Nanobody recognition of a MerR family regulator

The surface covered by the nanobody was largely helical, with tryptophan and leucine side chains set among charged residues. It belonged to a MerR family transcriptional regulator from Capnocytophaga. All structures and outcomes described here were computed, and none was measured.

Target sequence: MEERISKEEIIRLYNIEVSFFNDLVSSGLIQTEVINNTTYLHYDQLSAFERFTNWHYDLEVNMAGLEIIHHLLEQIEALKR

Starting nanobody: EVQLVESGGGLVQAGGSLRLSCAASGFTGTFPLMDWYRQAPGKQRVVVASILETGIALYSNSVKGRFTISRDNAKNTVYLQMNSLKPEDTAVYYCAAYRIPPGEPPTPYWGQGTQVTVSS

Each design was built on the current lead and compared with it. Replaced residues always belonged to the binder, and the partners they touched to the target.

The first design had phenylalanine in place of Gly29, isoleucine in place of Leu58 and glutamate in place of Pro106. Gly29 in CDR1 had no lasting partner, Leu58 in CDR2 lay against Trp55 and Leu59, and Pro106 in CDR3 touched Ala48 and made a backbone hydrogen bond to Ser47. The design ranked far better and became the current lead. Glu106 retained both partners and added a salt bridge to Arg51, which binder Asp35 gave up. Phe29 found no steady contact and Ile58 kept only Leu59, so the new charge pair was the likeliest, though unproven, cause.

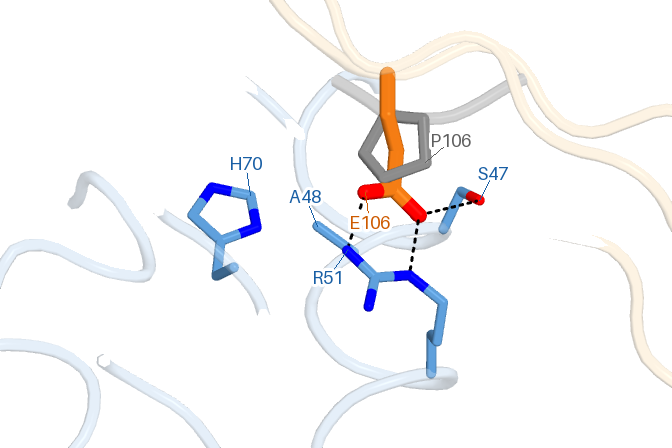
Glutamate (orange) in place of Pro106 (gray), with target Ser47, Ala48 and Arg51 (blue). The close-ups each come from a single predicted structure, whose polar contacts are dashed; the text follows the consensus of the predictions, so the two can differ.

Next came alanine in place of Thr30 and tryptophan in place of both Ile100 and Glu106, the partner of Arg51. Thr30 in CDR1 and Ile100 in CDR3 had made backbone hydrogen bonds to Lys80 and Glu77, respectively, and Ile100 also touched Leu73. The combination was predicted to be harmful. Ala30 kept its bond and both tryptophans reached Leu73, but their bulk apparently could not compensate for the lost salt bridge and hydrogen bonds.

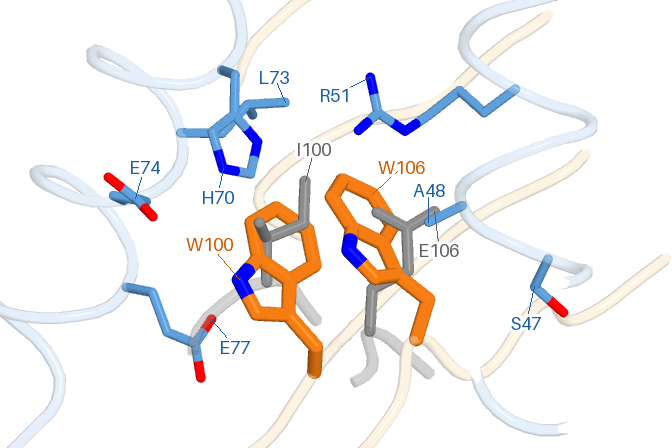
Tryptophans at 100 and 106, with target Arg51, Leu73 and Glu77.

Tryptophan in place of Tyr59, a CDR2 residue that grazed target Leu59, was paired with histidine in place of Glu106. This design ranked far worse. Trp59 remained peripheral, while His106 hydrogen-bonded to Arg51 but lost Ser47, suggesting that a mostly neutral ring was a poor substitute for a carboxylate.

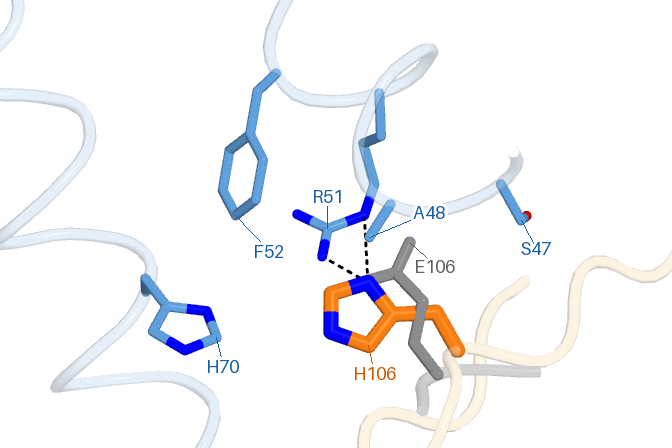
Histidine in place of Glu106, with target Ser47, Ala48 and Arg51.

Tryptophan in place of Leu33 (CDR1) and lysine in place of Tyr98 (CDR3) altered two residues resting on Arg51. Leu33 also touched Trp55 and Leu73. The pair was computed to be strongly unfavorable, and no reliable complex emerged. Crowding at 33 or a positive charge beside the arginine could have been responsible.

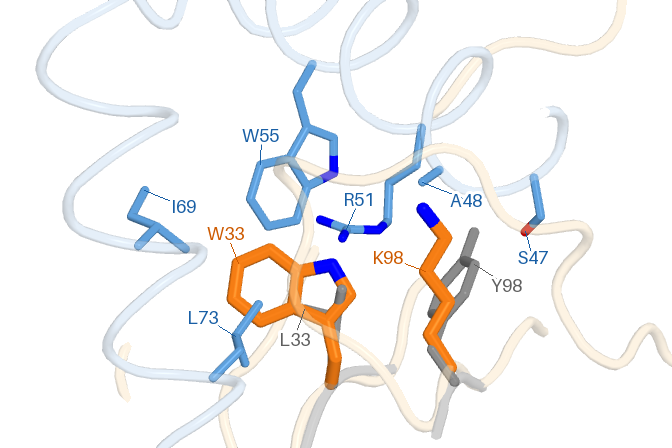
Trp33 and Lys98 overlaid on the earlier pose, with target Arg51, Trp55 and Leu73.

Aspartate in place of Glu106 and serine in place of Pro108 changed two CDR3 contacts with Ser47. Together they were predicted to be harmless, leaving the ranking about level and the current lead in place. Asp106 lost Ser47 and Ser108 only brushed it, but the salt bridge to Arg51 survived. Charge at 106 seemed to matter more than length.

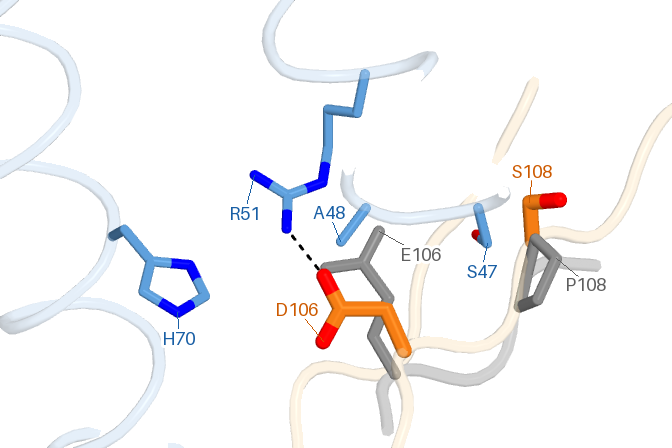
Asp106 and Ser108, with target Ser47, Ala48 and Arg51.

Another design put asparagine in place of Ile100, arginine in place of Pro101 and leucine in place of Glu106. Ile100 had covered Leu73, Pro101 had skimmed Glu74 and Glu77, and Glu106 had held Arg51. It ranked worse. Asn100 scarcely reached Glu77, Arg101 found no regular partner, and Leu106 made only a backbone bond to Ser47. Both lost packing and lost charge pairing probably counted.

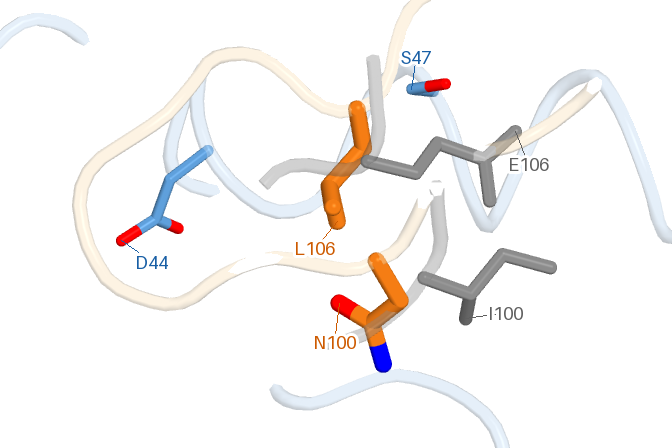
Leu106 and Asn100, with target Asp44 and Ser47 and the old binder overlaid on the new pose.

Aspartate in place of Leu33 came with methionine in place of Glu53 and tryptophan in place of Ile58. Glu53 in CDR2 had touched Ile76 and paired with Lys80, while Leu33 met Trp55 and Ile58 met Leu59. The set was predicted to be very harmful, leaving the binder's position uncertain. Burying a charge at 33 was one plausible cost, and losing the Lys80 salt bridge another.

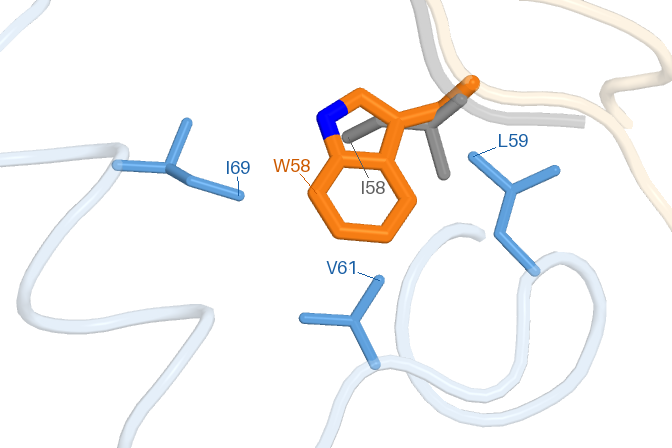
Tryptophan in place of Ile58, overlaid on the earlier pose, with target Leu59, Val61 and Ile69.

Glycine in place of Phe31, asparagine in place of Ser50 and glutamine in place of Tyr59 followed. Ser50 in CDR2 had nestled against Trp55 and hydrogen-bonded to it, whereas the two aromatics only grazed Lys80 and Leu59. The design ranked far worse and could not be placed with confidence. Asparagine may have crowded Trp55, or the lost rings may have supported the binder's own loops.

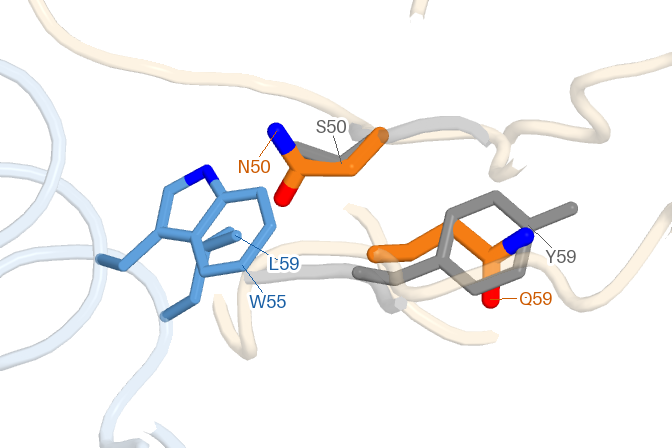
Asn50 and Gln59 overlaid on the earlier pose, with target Trp55 and Leu59.

In CDR1, tryptophan in place of Phe31, near Lys80, accompanied leucine in place of Pro32, which sat against Ile76 and Glu77. These replacements were computed to be highly unfavorable. No dependable pose remained, perhaps because a bulkier loop lacking its proline no longer fitted the helix.

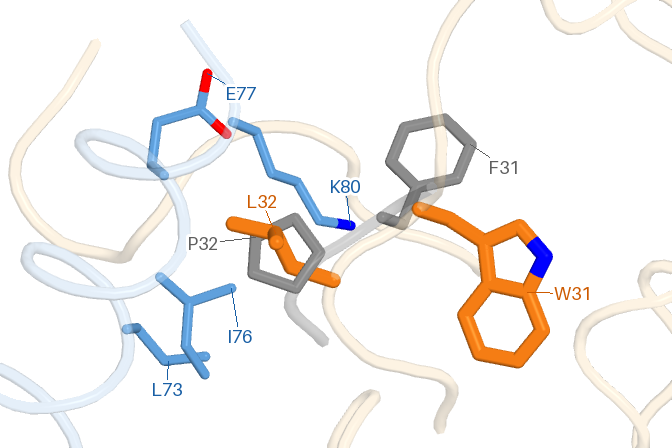
Trp31 and Leu32, with target Ile76, Glu77 and Lys80.

Serine in place of Phe29 and glycine in place of Pro101 changed one residue without a steady partner and one just reaching Glu74 and Glu77. The result ranked worse. Contacts at those positions were unchanged and did not explain it, although losses elsewhere, including binder Leu33 from target Leu73, hinted at altered loop shapes.

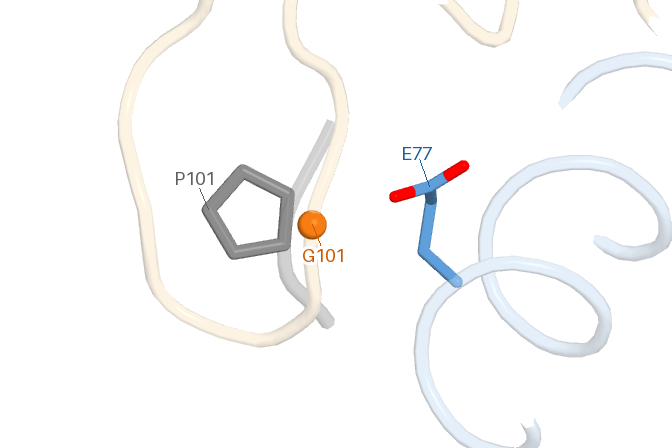
Glycine in place of Pro101, with target Glu77.

Methionine in place of Pro32 and leucine in place of Glu106 again changed the partners of Ile76 and Arg51, respectively. The pair was predicted to be severely harmful, with no trustworthy pose. An earlier design containing Leu106 had kept a pose, which cast suspicion on the loss of the proline.

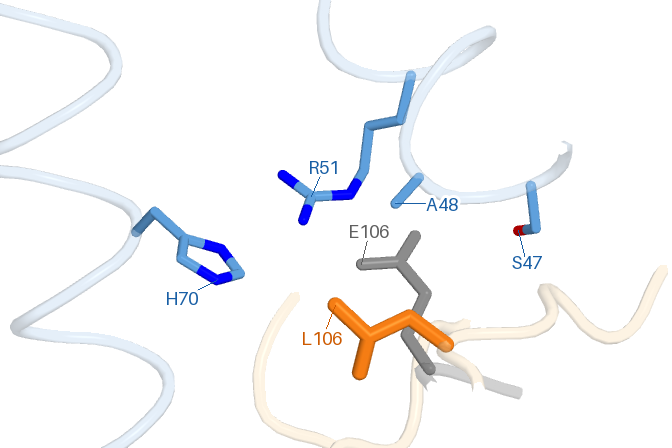
Leucine in place of Glu106, overlaid on the earlier pose, with target Ser47 and Arg51.

Tyrosine in place of Ser50, leucine in place of Glu53 and arginine in place of Ile100 affected contacts with Trp55, Lys80 and Leu73, in that order. This design ranked far worse, and its placement was unresolved. Tyrosine may have been too large for the serine's site, and leucine could not form a salt bridge.

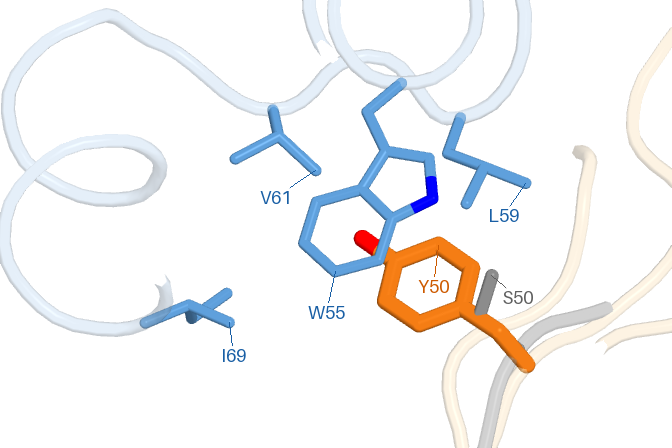
Tyrosine in place of Ser50, overlaid on the earlier pose, with target Trp55 and Leu59.

The next design carried asparagine in place of Ser50, lysine in place of Arg99 and alanine in place of Glu106. Ser50 had bonded to Trp55, and the two CDR3 residues had formed salt bridges with Glu77 and Arg51. It was computed to be strongly unfavorable and gave no convincing complex. Since lysine preserved the charge, the other replacements seemed likelier causes.

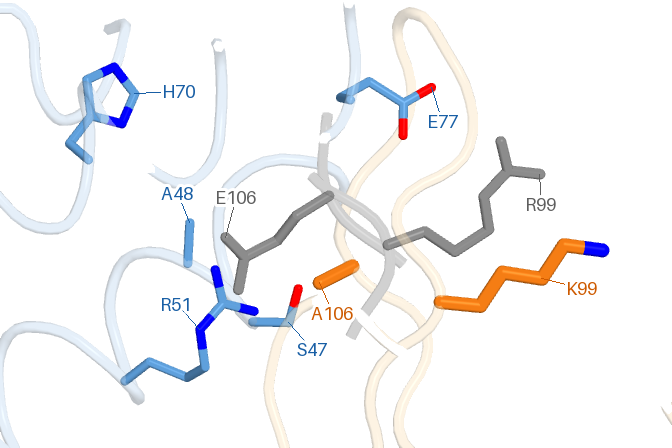
Lys99 and Ala106, with target Arg51 and Glu77.

Serine was then put in place of both Thr30, whose backbone bonded to Lys80, and Pro108, which rested on Ser47. The design ranked better and became the current lead. Ser30 kept the backbone bond, and Ser108 gained a hydrogen bond to Ser47. That bond may have helped, but it had been absent when Ser108 accompanied Asp106, and neither serine was tested alone.

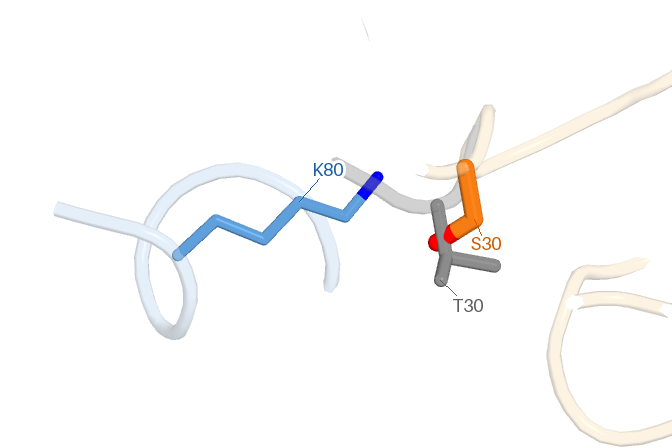
Serine in place of Thr30, with target Lys80.

Glutamine in place of Phe31 and glycine in place of Tyr59 exchanged rings that lightly touched Lys80 and Leu59. The change was predicted to be very harmful. Both contacts stayed faint, so the rings may have mattered mainly to the binder's own structure.

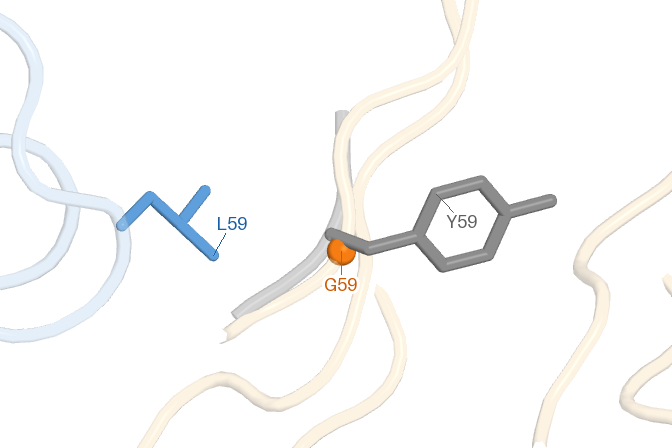
Glycine in place of binder Tyr59, with target Leu59.

Tyrosine in place of Arg99 and tryptophan in place of Glu106 put aromatics at the positions paired with Glu77 and Arg51. The design ranked far worse. Tyr99 had no lasting contact, while Trp106 lay across Ala48, Arg51 and Phe52. Binder Asp35 regained its salt bridge to Arg51, apparently too little to offset the two that were lost.

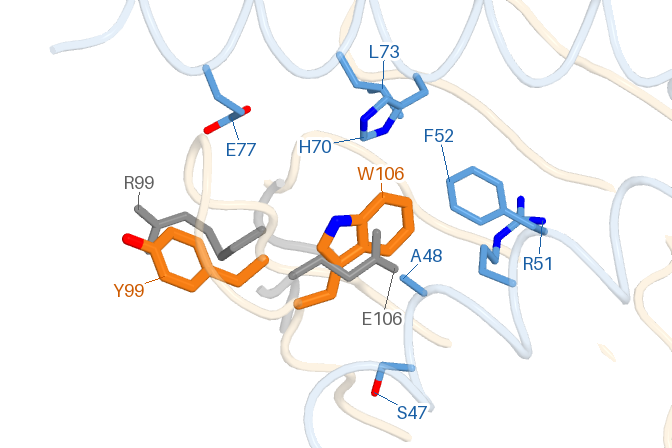
Tyr99 and Trp106, with target Arg51, Phe52 and Glu77.

Glutamine in place of Glu53, the partner of Lys80, was combined with tyrosine in place of Pro102, which met Glu74 and Ala78 from CDR3. The pair was computed to be markedly unfavorable. Gln53 reduced the salt bridge to a hydrogen bond, Tyr102 lost Ala78, and binder Arg99 parted from Glu77. Weaker charge pairing along this helix was a likely reason for the large drop.

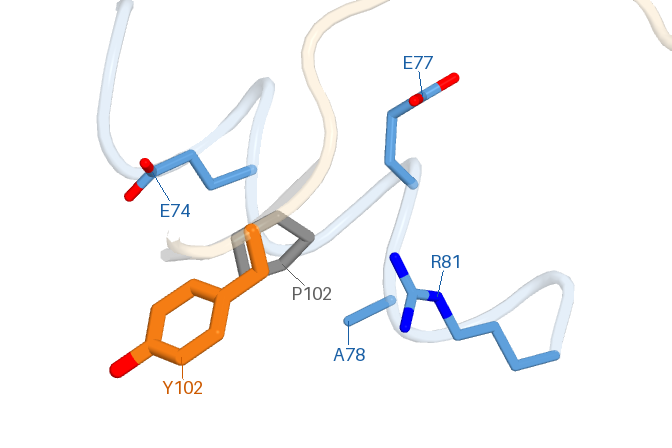
Tyrosine in place of Pro102, with target Glu74, Glu77 and Ala78.

Alanine in place of Ile58 and asparagine in place of Ile100 changed side chains that covered Trp55 and Leu59, and Leu73 and Glu74, respectively. The design ranked worse. Ala58 hardly reached Leu59, Asn100 made only a backbone bond to Glu77, and binder Ser50 lost Trp55. Reduced nonpolar packing probably accounted for the decline.

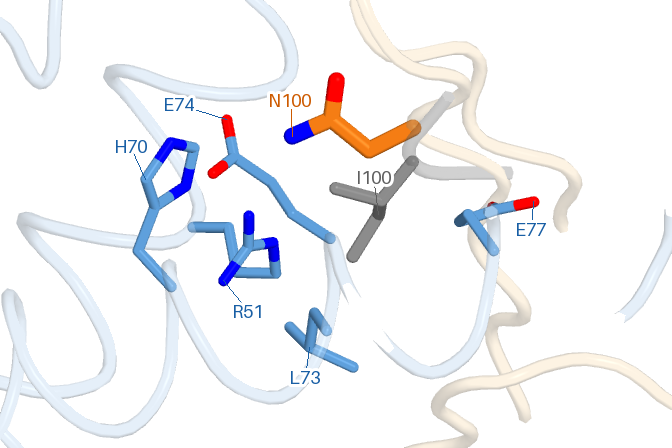
Asparagine in place of Ile100, with target Leu73, Glu74 and Glu77.

Threonine in place of Tyr98, alanine in place of Pro101 and leucine in place of Pro105 altered CDR3 contacts with Arg51, Glu77 and Asp44, respectively. The set was predicted to be harmful. Leu105 still touched Asp44, but Thr98 lost its partner and Ala101 nearly did, suggesting that the smaller residues left gaps.

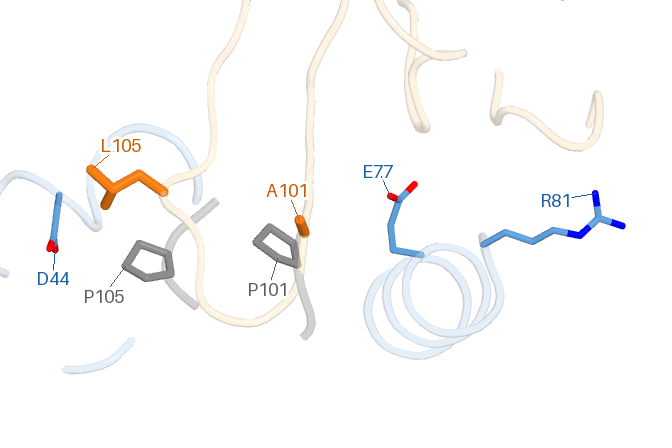
Ala101 and Leu105, with target Asp44, Glu77 and Arg81.

The best design overall carried Phe29, Ser30, Ile58, Glu106 and Ser108. It ranked far better than the starting nanobody, and its interface was predicted with confidence.

Final nanobody: EVQLVESGGGLVQAGGSLRLSCAASGFTFSFPLMDWYRQAPGKQRVVVASILETGIAIYSNSVKGRFTISRDNAKNTVYLQMNSLKPEDTAVYYCAAYRIPPGEPETSYWGQGTQVTVSS

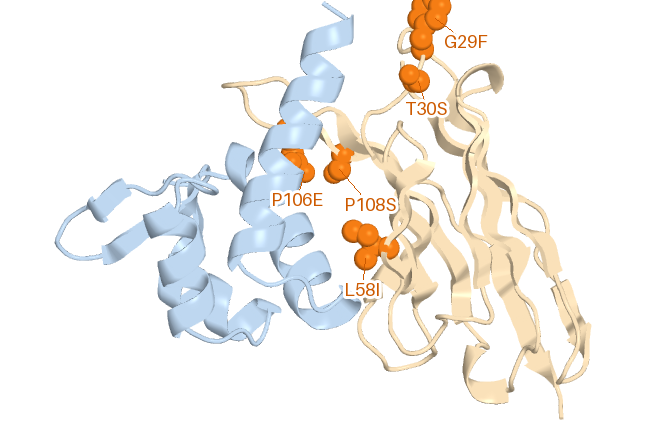
The final complex, with the target pale blue, the binder pale orange and the replaced side chains as orange spheres.

The predictions favored a closely fitted nonpolar center. Binder Leu33, Leu52, Ile58 and Ile100 covered target Trp55, Leu59 and Leu73, with a small hydrogen-bonding serine at 50 and proline at 32. Framework Tyr37, Val47 and Asn61, never varied, extended the interface to target Asn54, Asp58 and Glu60. Around the center, the preferred binder offered complementary charges: an acidic residue at 106 for Arg51, glutamate at 53 for Lys80 and arginine at 99 for Glu77. Serine at 108 appeared to suit target Ser47.

Because replacements always came in groups, these preferences remained inferences. The predictions disfavored designs that removed the charge at 106 or 53, enlarged residues 32, 33 or 50, made 33 or 100 polar, or replaced binder Phe31, Tyr59, Tyr98, Pro101 or Pro102, even where direct contact with the target was slight.